Researcher: A tyrosine sits in a loop of this target, close to strands bearing an arginine and several glutamates. The protein is a RelE/StbE family mRNA interferase toxin from a type II toxin-antitoxin system of Epsilonproteobacteria.

Its sequence is: MLDIAIHKTFTKDVKKAKLNPTNSAKLFMYISLLLNGEELPSQSKDHDLTGTYQDTREFHISGDLLVVYRIEENTLELLRLGTHSQLFK

The starting antibody Fv is: VH: QVQLVQSGAEVKKPGASVKVSCKGSGYTFTDYYIHWVRQAPGQRLEWIGEIRVVSGRTKYNQKFKGRVTLTVDISASTAYMELSSLRSEDTAVYYCARSPDENFVHYQLDIWGQGTLVTVSS VL: DVVMTQSPLSLPVTPGEPASISCRSSQSLVDEHGVTLLNWYLQKPGQSPQLLIYGASKRASGVPDRFSGSGSGTDFTLKISRVEAEDVGVYYCMQMFQLPATFGQGTKVEIK

Predicted starting complex, target first:
């Protein structure tokens, strides 16, 4: 199982998002899958970000709500959570 | 004050190695990448590689792969670039520069070291 | 590698006049999220480079508003609305869209 690092930006994003119970459950489920080295469900659209995003990936919780993360040195780093426009202005 | 301070000028013979240091101060060293960029006389700036300070993960310009090694000493807030098998065309000013680890969307080399002249001559 | 081409390579200017520097990339620098990964740096005589513009058009902290960047895709422009004596030096565009990062040849701005 990977180690986890939660960035301060991710913590602030989660507080601001005020996730409903369904989205919270998906968030926890997807994090659990990643920690165990398992693939996410296809509806999450989990994929590598292109360009020089320093080997980051994103998955979708619902609609336009997404999480940016990185796996490096056996650690899952949670970076950001929010809408596309909030994260990529 | 945020700054990167590099080690002094070096004169080397072909075939030797050089190790340049870059000490960060005035900021949280592990929140940044350190990049290395060189400028040979009359030439454009050339990116050598980067190191993610918190993890030590490196990426290199393929041109230098096999001759360059980037390292960090977190406790000393210092990054190092070692270039081996030196040639006369490696004569250049070598810069370190930082970019934010948190700002993954834009790679901003916002603070640069003063530069280190490495001269390779027989 | 992404090739970056600047013009002009030498730009003599009169203080108070506008200046314009062009940069072209061999491929688009726009990522999947619509972010443009093109920066501009100024290297004043005897100094290390300093960041002027990031994201093609955003001014770095402390950069005067007489500096502006524009462009998208493969064609980019740095403009100085009124050149001052302190603006002399070599201007570089740089892409970080694809590793290795690459720089333009530089444009030397000097007082004529």
């Amino acid at each position: 199982m990977l180690d986890i690092a939660i960035h301060k930006t991710f913590t602030k994003d989660v507080k601001k998002a005020k996730l409903n119970p369904t989205n919270s459950a998906k968030l926890f489920m997807y994090i659990s899958l990643l920690l165990n080295g398992e693939e996410l469900p296809s509806q999450s659209k989990d994929h590598d970000l292109t360009g020089t995003y320093q080997d980051t990936r994103e998955f979708h919780i619902s609609g336009d709500l997404l999480v940016v993360y990185r796996i490096e040195e056996n650690t899952l780093e949670l970076l950001r959570l929010g809408t596309h426009s909030q994260l990529f202005k | 004050q945020v700054q990167l301070v590099q080690s002094g000028a070096e004169v080397k013979k072909p075939g030797a190695s050089v190790k340049v240091s870059c000490k960060g101060s005035g900021y949280t060293f592990t929140d940044y990448y350190i990049h290395w960029v060189r400028q040979a006389p009359g030439q454009r700036l050339e990116w050598i590689g980067e190191i993610r300070v918190v993890s030590g993960r490196t990426k290199y310009n393929q041109k230098f792969k096999g001759r360059v090694t980037l390292t960090v000493d977190i406790s000393a807030s210092t990054a190092y670039m070692e270039l081996s098998s030196l040639r006369s065309e490696d004569t250049a000013v070598y810069y370190c520069a930082r970019s934010p680890d948190e700002n993954f969307v834009h790679y901003q080399l916002d603070i640069w070291g003063q530069g280190t002249l490495v001269t390779v001559s027989s | 590698d992404v090739v970056m081409t600047q013009s002009p390579l030498s730009l003599p200017v009169t203080p108070g006049e506008p200046a314009s520097i062009s940069c072209r990339s061999s491929q688009s620098l726009v990522d999947e999220h619509g972010v443009t990964l093109l920066n501009w740096y100024l290297q004043k005589p005897g100094q290390s480079p300093q960041l002027l513009i990031y994201g093609a058009s955003k001014r770095a902290s402390g950069v005067p508003d007489r500096f502006s960047g524009s462009g998208s895709g493969t064609d980019f422009t740095l403009k100085i609305s009124r050149v001052e004596a302190e603006d002399v030096g070599v201007y570089y565009c740089m892409q970080m869209f694809q590793l290795p990062a690459t720089f333009g040849q530089g444009t030397k701005v000097e007082i004529k």

Modeller: Every structure and binding effect here comes from computation rather than measurement. H: and L: mark the binder's heavy and light chains, and target residues have no prefix. Numbering is sequential along each chain.

Researcher: Taking the starting design as the baseline, explain what H:D101→R with L:L37→V does to binding.

Modeller: It severely impairs predicted binding. H:D101 in CDR-H3 forms a salt bridge with R70, while L:L37 in CDR-L1 only grazes T52. The mutant has no reliable pose. Repulsion between the arginines is plausible, but neither mutation is tested alone.

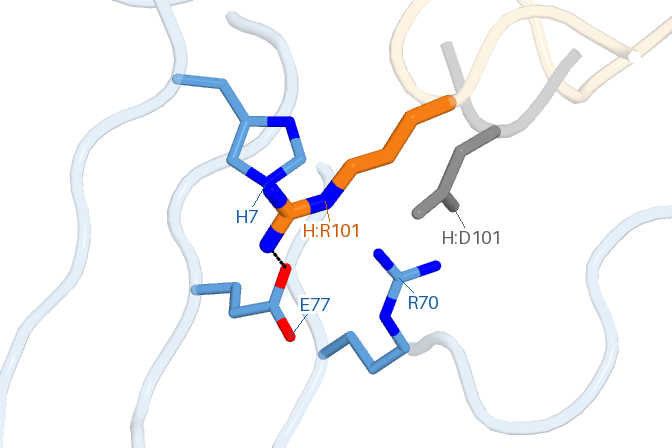
H:D101→R is shown with the old side chain gray, the new one orange and target H7, R70 and E77 blue. These views use one predicted model apiece and draw its polar contacts as dashes; only those that persist from model to model count as bonds in the text.

Researcher: Does H:S55→D with H:K59→L enhance binding?

Modeller: No, modelled binding falls sharply, with no dependable pose. In CDR-H2, H:S55 hydrogen-bonds to E72 and H:K59 pairs with the target's D55. Adding an acid while removing a base probably suits this acidic patch poorly.

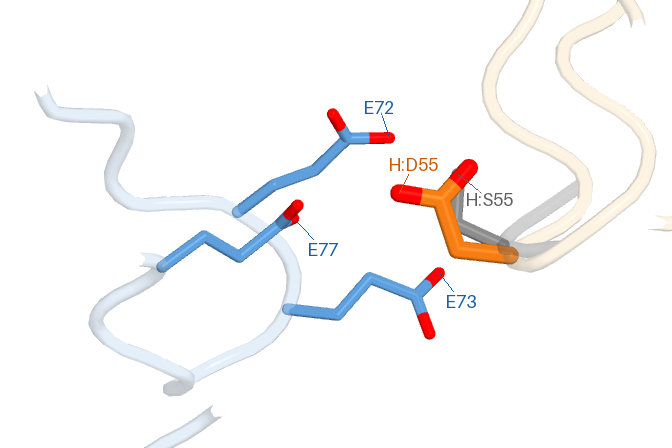
H:S55→D is laid onto the earlier pose beside target E72, E73 and E77.

Researcher: What's the verdict on H:D101→I with L:E32→M?

Modeller: Unfavorable: much weaker predicted binding. Isoleucine cannot keep the R70 salt bridge, and methionine is ill suited to the hydrogen bonds that L:E32 in CDR-L1 makes with H47 and T50. Either loss could matter, and the mutant's placement is uncertain.

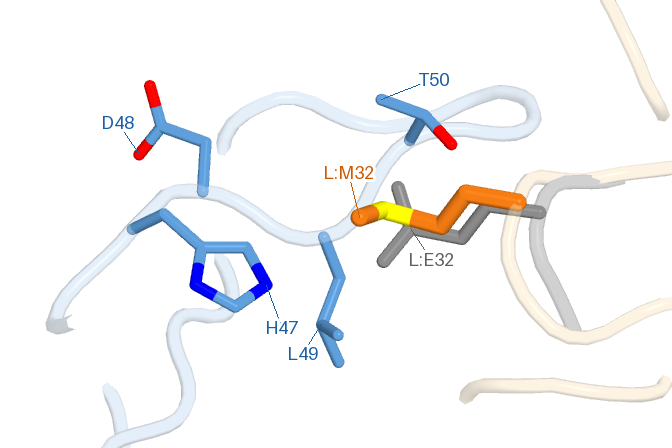
L:E32→M appears with target H47, D48, L49 and T50.

Researcher: If we swap in L:H33→M, does the binder hold on any differently?

Modeller: Yes, it is expected to lose much of its hold. This CDR-L1 histidine rests against H84, in a helix, and F88. No trustworthy pose emerges with methionine, suggesting that a flexible chain substitutes poorly for a ring among rings.

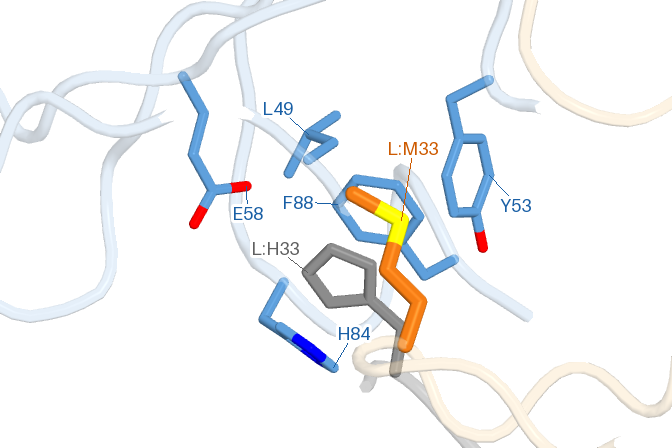
L:H33→M is laid onto the earlier pose with target L49, Y53, E58, H84 and F88.

Researcher: Is L:M96→R tolerated without loss of affinity?

Modeller: No, computed affinity drops. L:M96 in CDR-L3 hydrogen-bonds to T52 through its own backbone, which arginine could also do. With the mutant's pose unresolved, the contacts leave the loss unexplained.

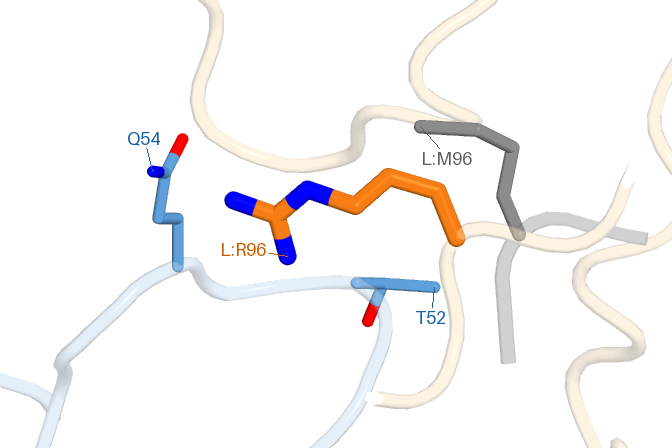
L:M96→R appears with target T52 and Q54.

Researcher: Tell me whether H:Y33→W affects binding.

Modeller: It doesn't appear to in the predictions. The CDR-H1 tyrosine hydrogen-bonds to R70, whereas tryptophan lies against Q54. One contact may offset the other, and the baseline keeps tyrosine.

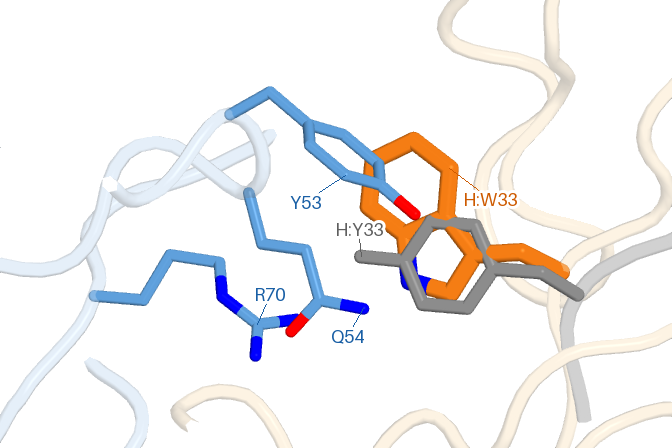
H:Y33→W is drawn with target Y53, Q54 and R70.

Researcher: Explain what L:D31→I does.

Modeller: It leaves predicted binding about the same. The CDR-L1 aspartate touches and hydrogen-bonds to Y53. Isoleucine only skims T50 and G51, while L:H33 gains contact with E58. That hydrogen bond seems dispensable, though the mutation is not kept.

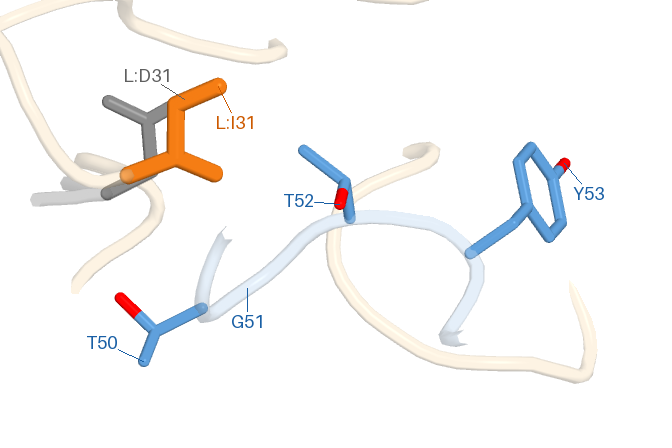
L:D31→I appears with target T50, G51, T52 and Y53.

Researcher: Does H:E50→L with L:H33→M enhance binding?

Modeller: No, it greatly reduces modelled binding and leaves no credible pose. Leucine cannot make the hydrogen bond from H:E50 in CDR-H2 to Q54. However, L:H33→M is already very damaging alone, so the leucine's effect is unknown.

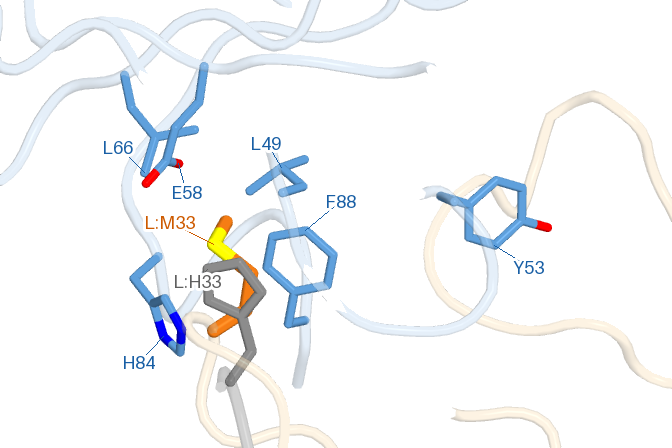
L:H33→M is drawn with target L49, Y53, E58, L66, H84 and F88.

Researcher: What's the verdict on H:Y107→H?

Modeller: Indifferent: no real predicted change, so the baseline stands. This CDR-H3 tyrosine lies along T52, Y53 and Q54, hydrogen-bonding to the T52 and Q54 backbones. Histidine retains the T52 and Y53 contacts only. Elsewhere, H:F104 gains contact with F88 and L:E32 loses a hydrogen bond to T50.

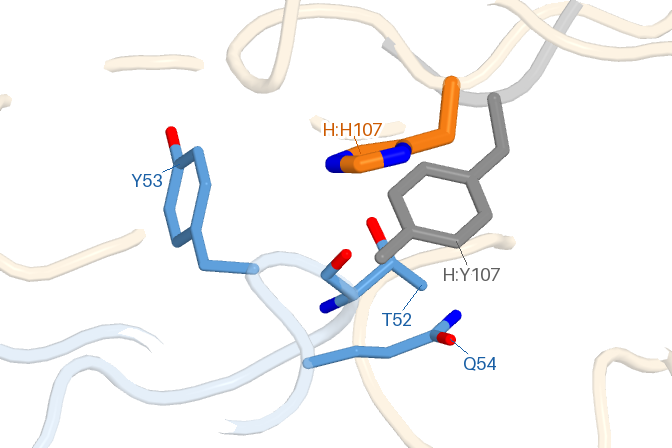
H:Y107→H appears with target T52, Y53 and Q54.

Researcher: With H:Y107→P, does the binder hold on any differently?

Modeller: Yes, it is predicted to hold on better, and this becomes the baseline. Proline gives up the tyrosine's hydrogen bonds and merely brushes T52, so the contacts don't explain the gain. Its restricted backbone may steady CDR-H3 in a useful shape.

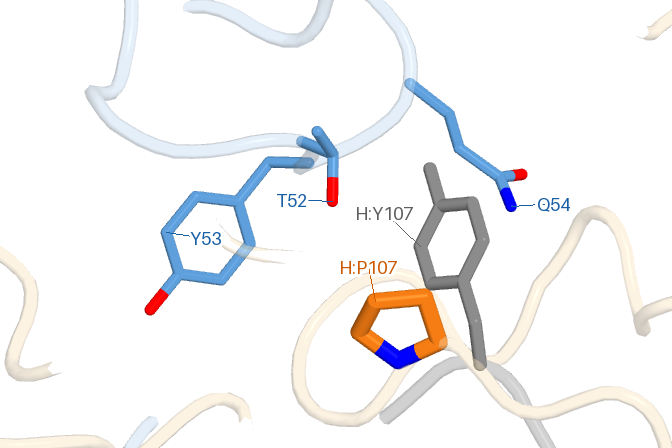
H:Y107→P appears with target T52, Y53 and Q54.

Researcher: Is H:E102→T with H:V105→L tolerated?

Modeller: Yes, with computed affinity essentially unchanged. In CDR-H3, position H:102 trades a glancing contact with T9 for one with H7, and leucine meets F88 as valine does. H:K59 gains a hydrogen bond to the Y53 backbone, while H:H106 loses one to the K89 backbone. Neither mutation carries forward.

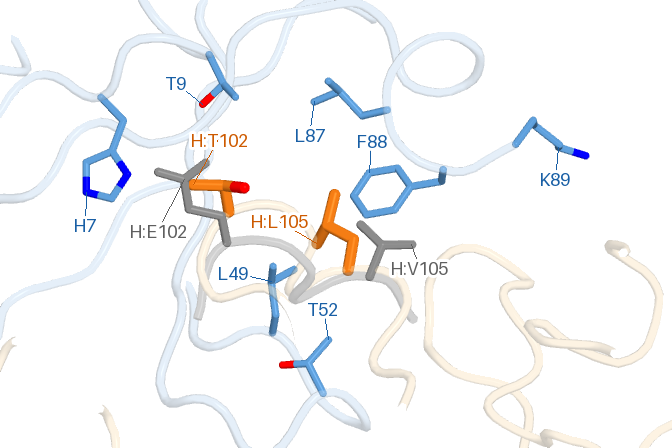
H:V105→L and H:E102→T are drawn with target residues including H7, T9, F88 and K89.

Researcher: Tell me whether H:R52→D with L:F97→V affects binding.

Modeller: It seems to: predicted binding weakens. H:R52 in CDR-H2 forms salt bridges with E72 and E77 despite lying near R70, whereas aspartate just grazes H7. In CDR-L3, valine keeps the backbone hydrogen bond with T52 but loses phenylalanine's contact with G51. The binder shifts, bringing H:T30 and H:D31 to K8 but breaking the bonds from H:S55 to E72 and H:D101 to R70. Charge reversal is a likely cause, though it is not isolated.

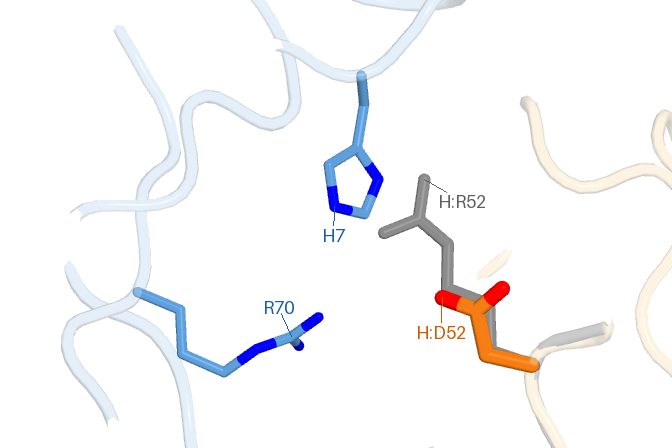
H:R52→D appears with target H7 and R70, the old binder laid onto the new pose.

Researcher: Explain what H:H106→Q does.

Modeller: It impairs modelled binding. The CDR-H3 histidine hydrogen-bonds to the K89 backbone, while glutamine finds no lasting partner, and H:F104 loses contact with L79. The K89 bond also disappears in an earlier, neutral mutant, so the lost hydrophobic packing may contribute.

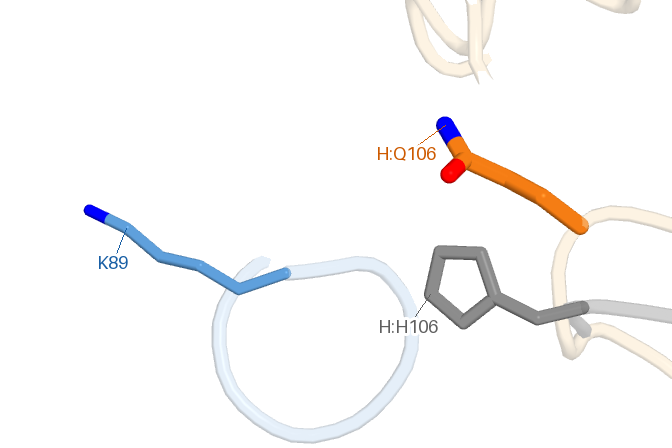
H:H106→Q is drawn with target K89.

Researcher: Does H:E102→M with L:L37→F enhance binding?

Modeller: Yes, predicted binding improves, and both join the baseline. Where glutamate scarcely reaches T9, methionine settles against H7 and the strand residue L79, a plausible fit for a nonpolar chain. Position L:37 goes from faint contact with G51 and T52 to nothing persistent. H:E50 gains packing with Y53, and H:R57 loses packing with D55. Methionine offers the clearer explanation, but the credit belongs to the pair.

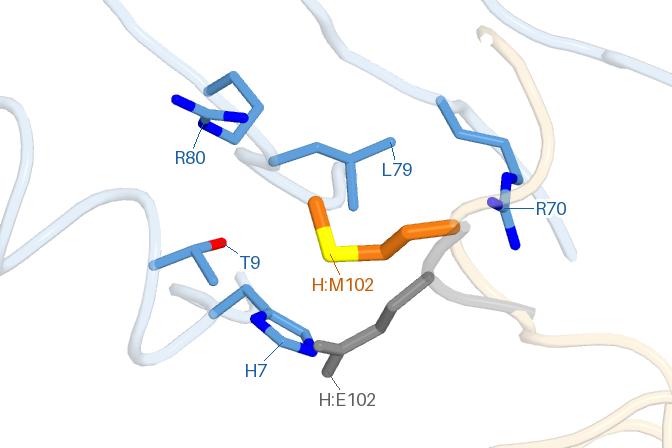
H:E102→M appears with target H7, T9, R70, L79 and R80.

Researcher: What's the verdict on H:S55→T with L:A101→L?

Modeller: Favorable: stronger computed binding, so both carry forward. Threonine keeps the hydrogen bond to E72 and adds packing against E72 and E73, perhaps through its extra methyl group. In CDR-L3, alanine rests on Y53 and hydrogen-bonds to it through its own backbone, whereas leucine only brushes it. Their separate effects are unknown.

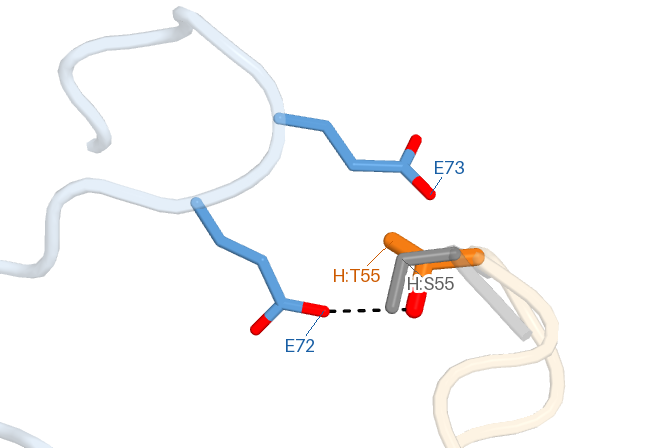
H:S55→T is drawn with target E72 and E73.

Researcher: If we swap in L:E32→R with L:L101→I, does the hold change?

Modeller: Yes, it is expected to loosen. Arginine keeps a hydrogen bond to H47 and removes a negative charge near E58, which looks helpful, and L:F37 gains contact with T50. But isoleucine loses the faint Y53 contact, H:K59 loses its bond to the Y53 backbone, and L:F97 leaves G51. A poorer fit around that loop may outweigh the gains.

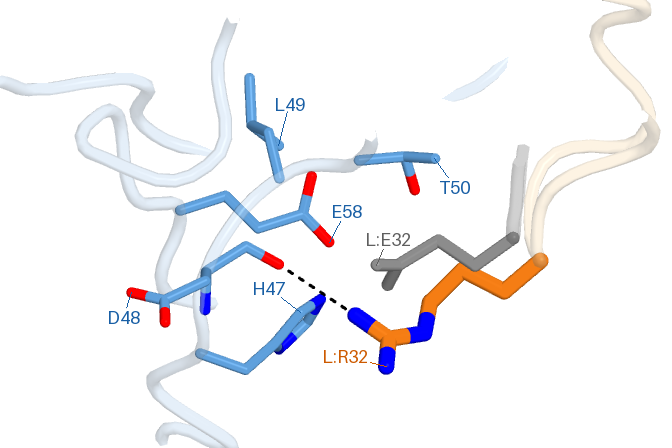
L:E32→R appears with target H47, D48, L49, T50 and E58.

Researcher: Which design ranks highest overall?

Modeller: The one carrying H:S55→T, H:E102→M, H:Y107→P, L:L37→F and L:A101→L. Its predicted binding is far better than the starting design's, and its interface is modelled with confidence.

Its sequence is: VH: QVQLVQSGAEVKKPGASVKVSCKGSGYTFTDYYIHWVRQAPGQRLEWIGEIRVVTGRTKYNQKFKGRVTLTVDISASTAYMELSSLRSEDTAVYYCARSPDMNFVHPQLDIWGQGTLVTVSS VL: DVVMTQSPLSLPVTPGEPASISCRSSQSLVDEHGVTFLNWYLQKPGQSPQLLIYGASKRASGVPDRFSGSGSGTDFTLKISRVEAEDVGVYYCMQMFQLPLTFGQGTKVEIK

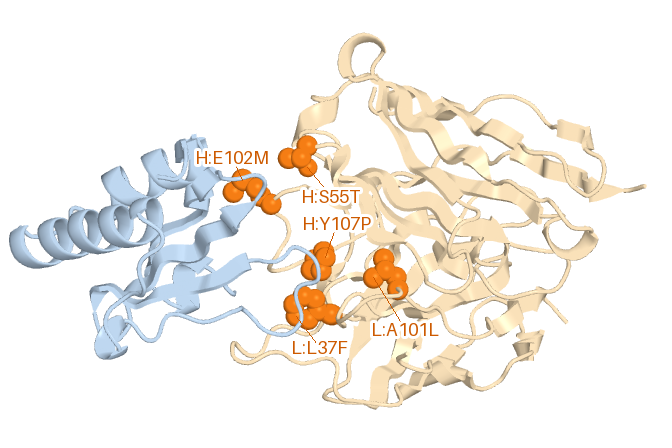
The final complex shows the target in pale blue, the binder in pale orange and side chains that differ from the start as orange spheres.

Researcher: What does this target want from a binder?

Modeller: The predictions favor matched charges: an acid at H:101 for R70, and bases at H:52, H:57 and H:59 for the patch formed by D55, E72 and E77. A small hydroxyl side chain at H:55 suits E72. This rests on paired mutations and modelled contacts, so each position's share is uncertain.

They also favor nonpolar side chains at H:102, H:104 and H:105 across H7, V68, L79 and F88, with histidines at L:33, against H84 and F88, and at H:106, by the K89 backbone. Proline is preferred at H:107, which in the final model surrounds Y53 together with H:H35, H:E50, L:M96 and L:L99.

Positions H:33 and L:31 appear more forgiving. The predictions argue against reversing the charges at H:52 or H:101, making CDR-H2 more acidic, placing arginine at L:96, or replacing L:H33 with methionine or H:H106 with glutamine.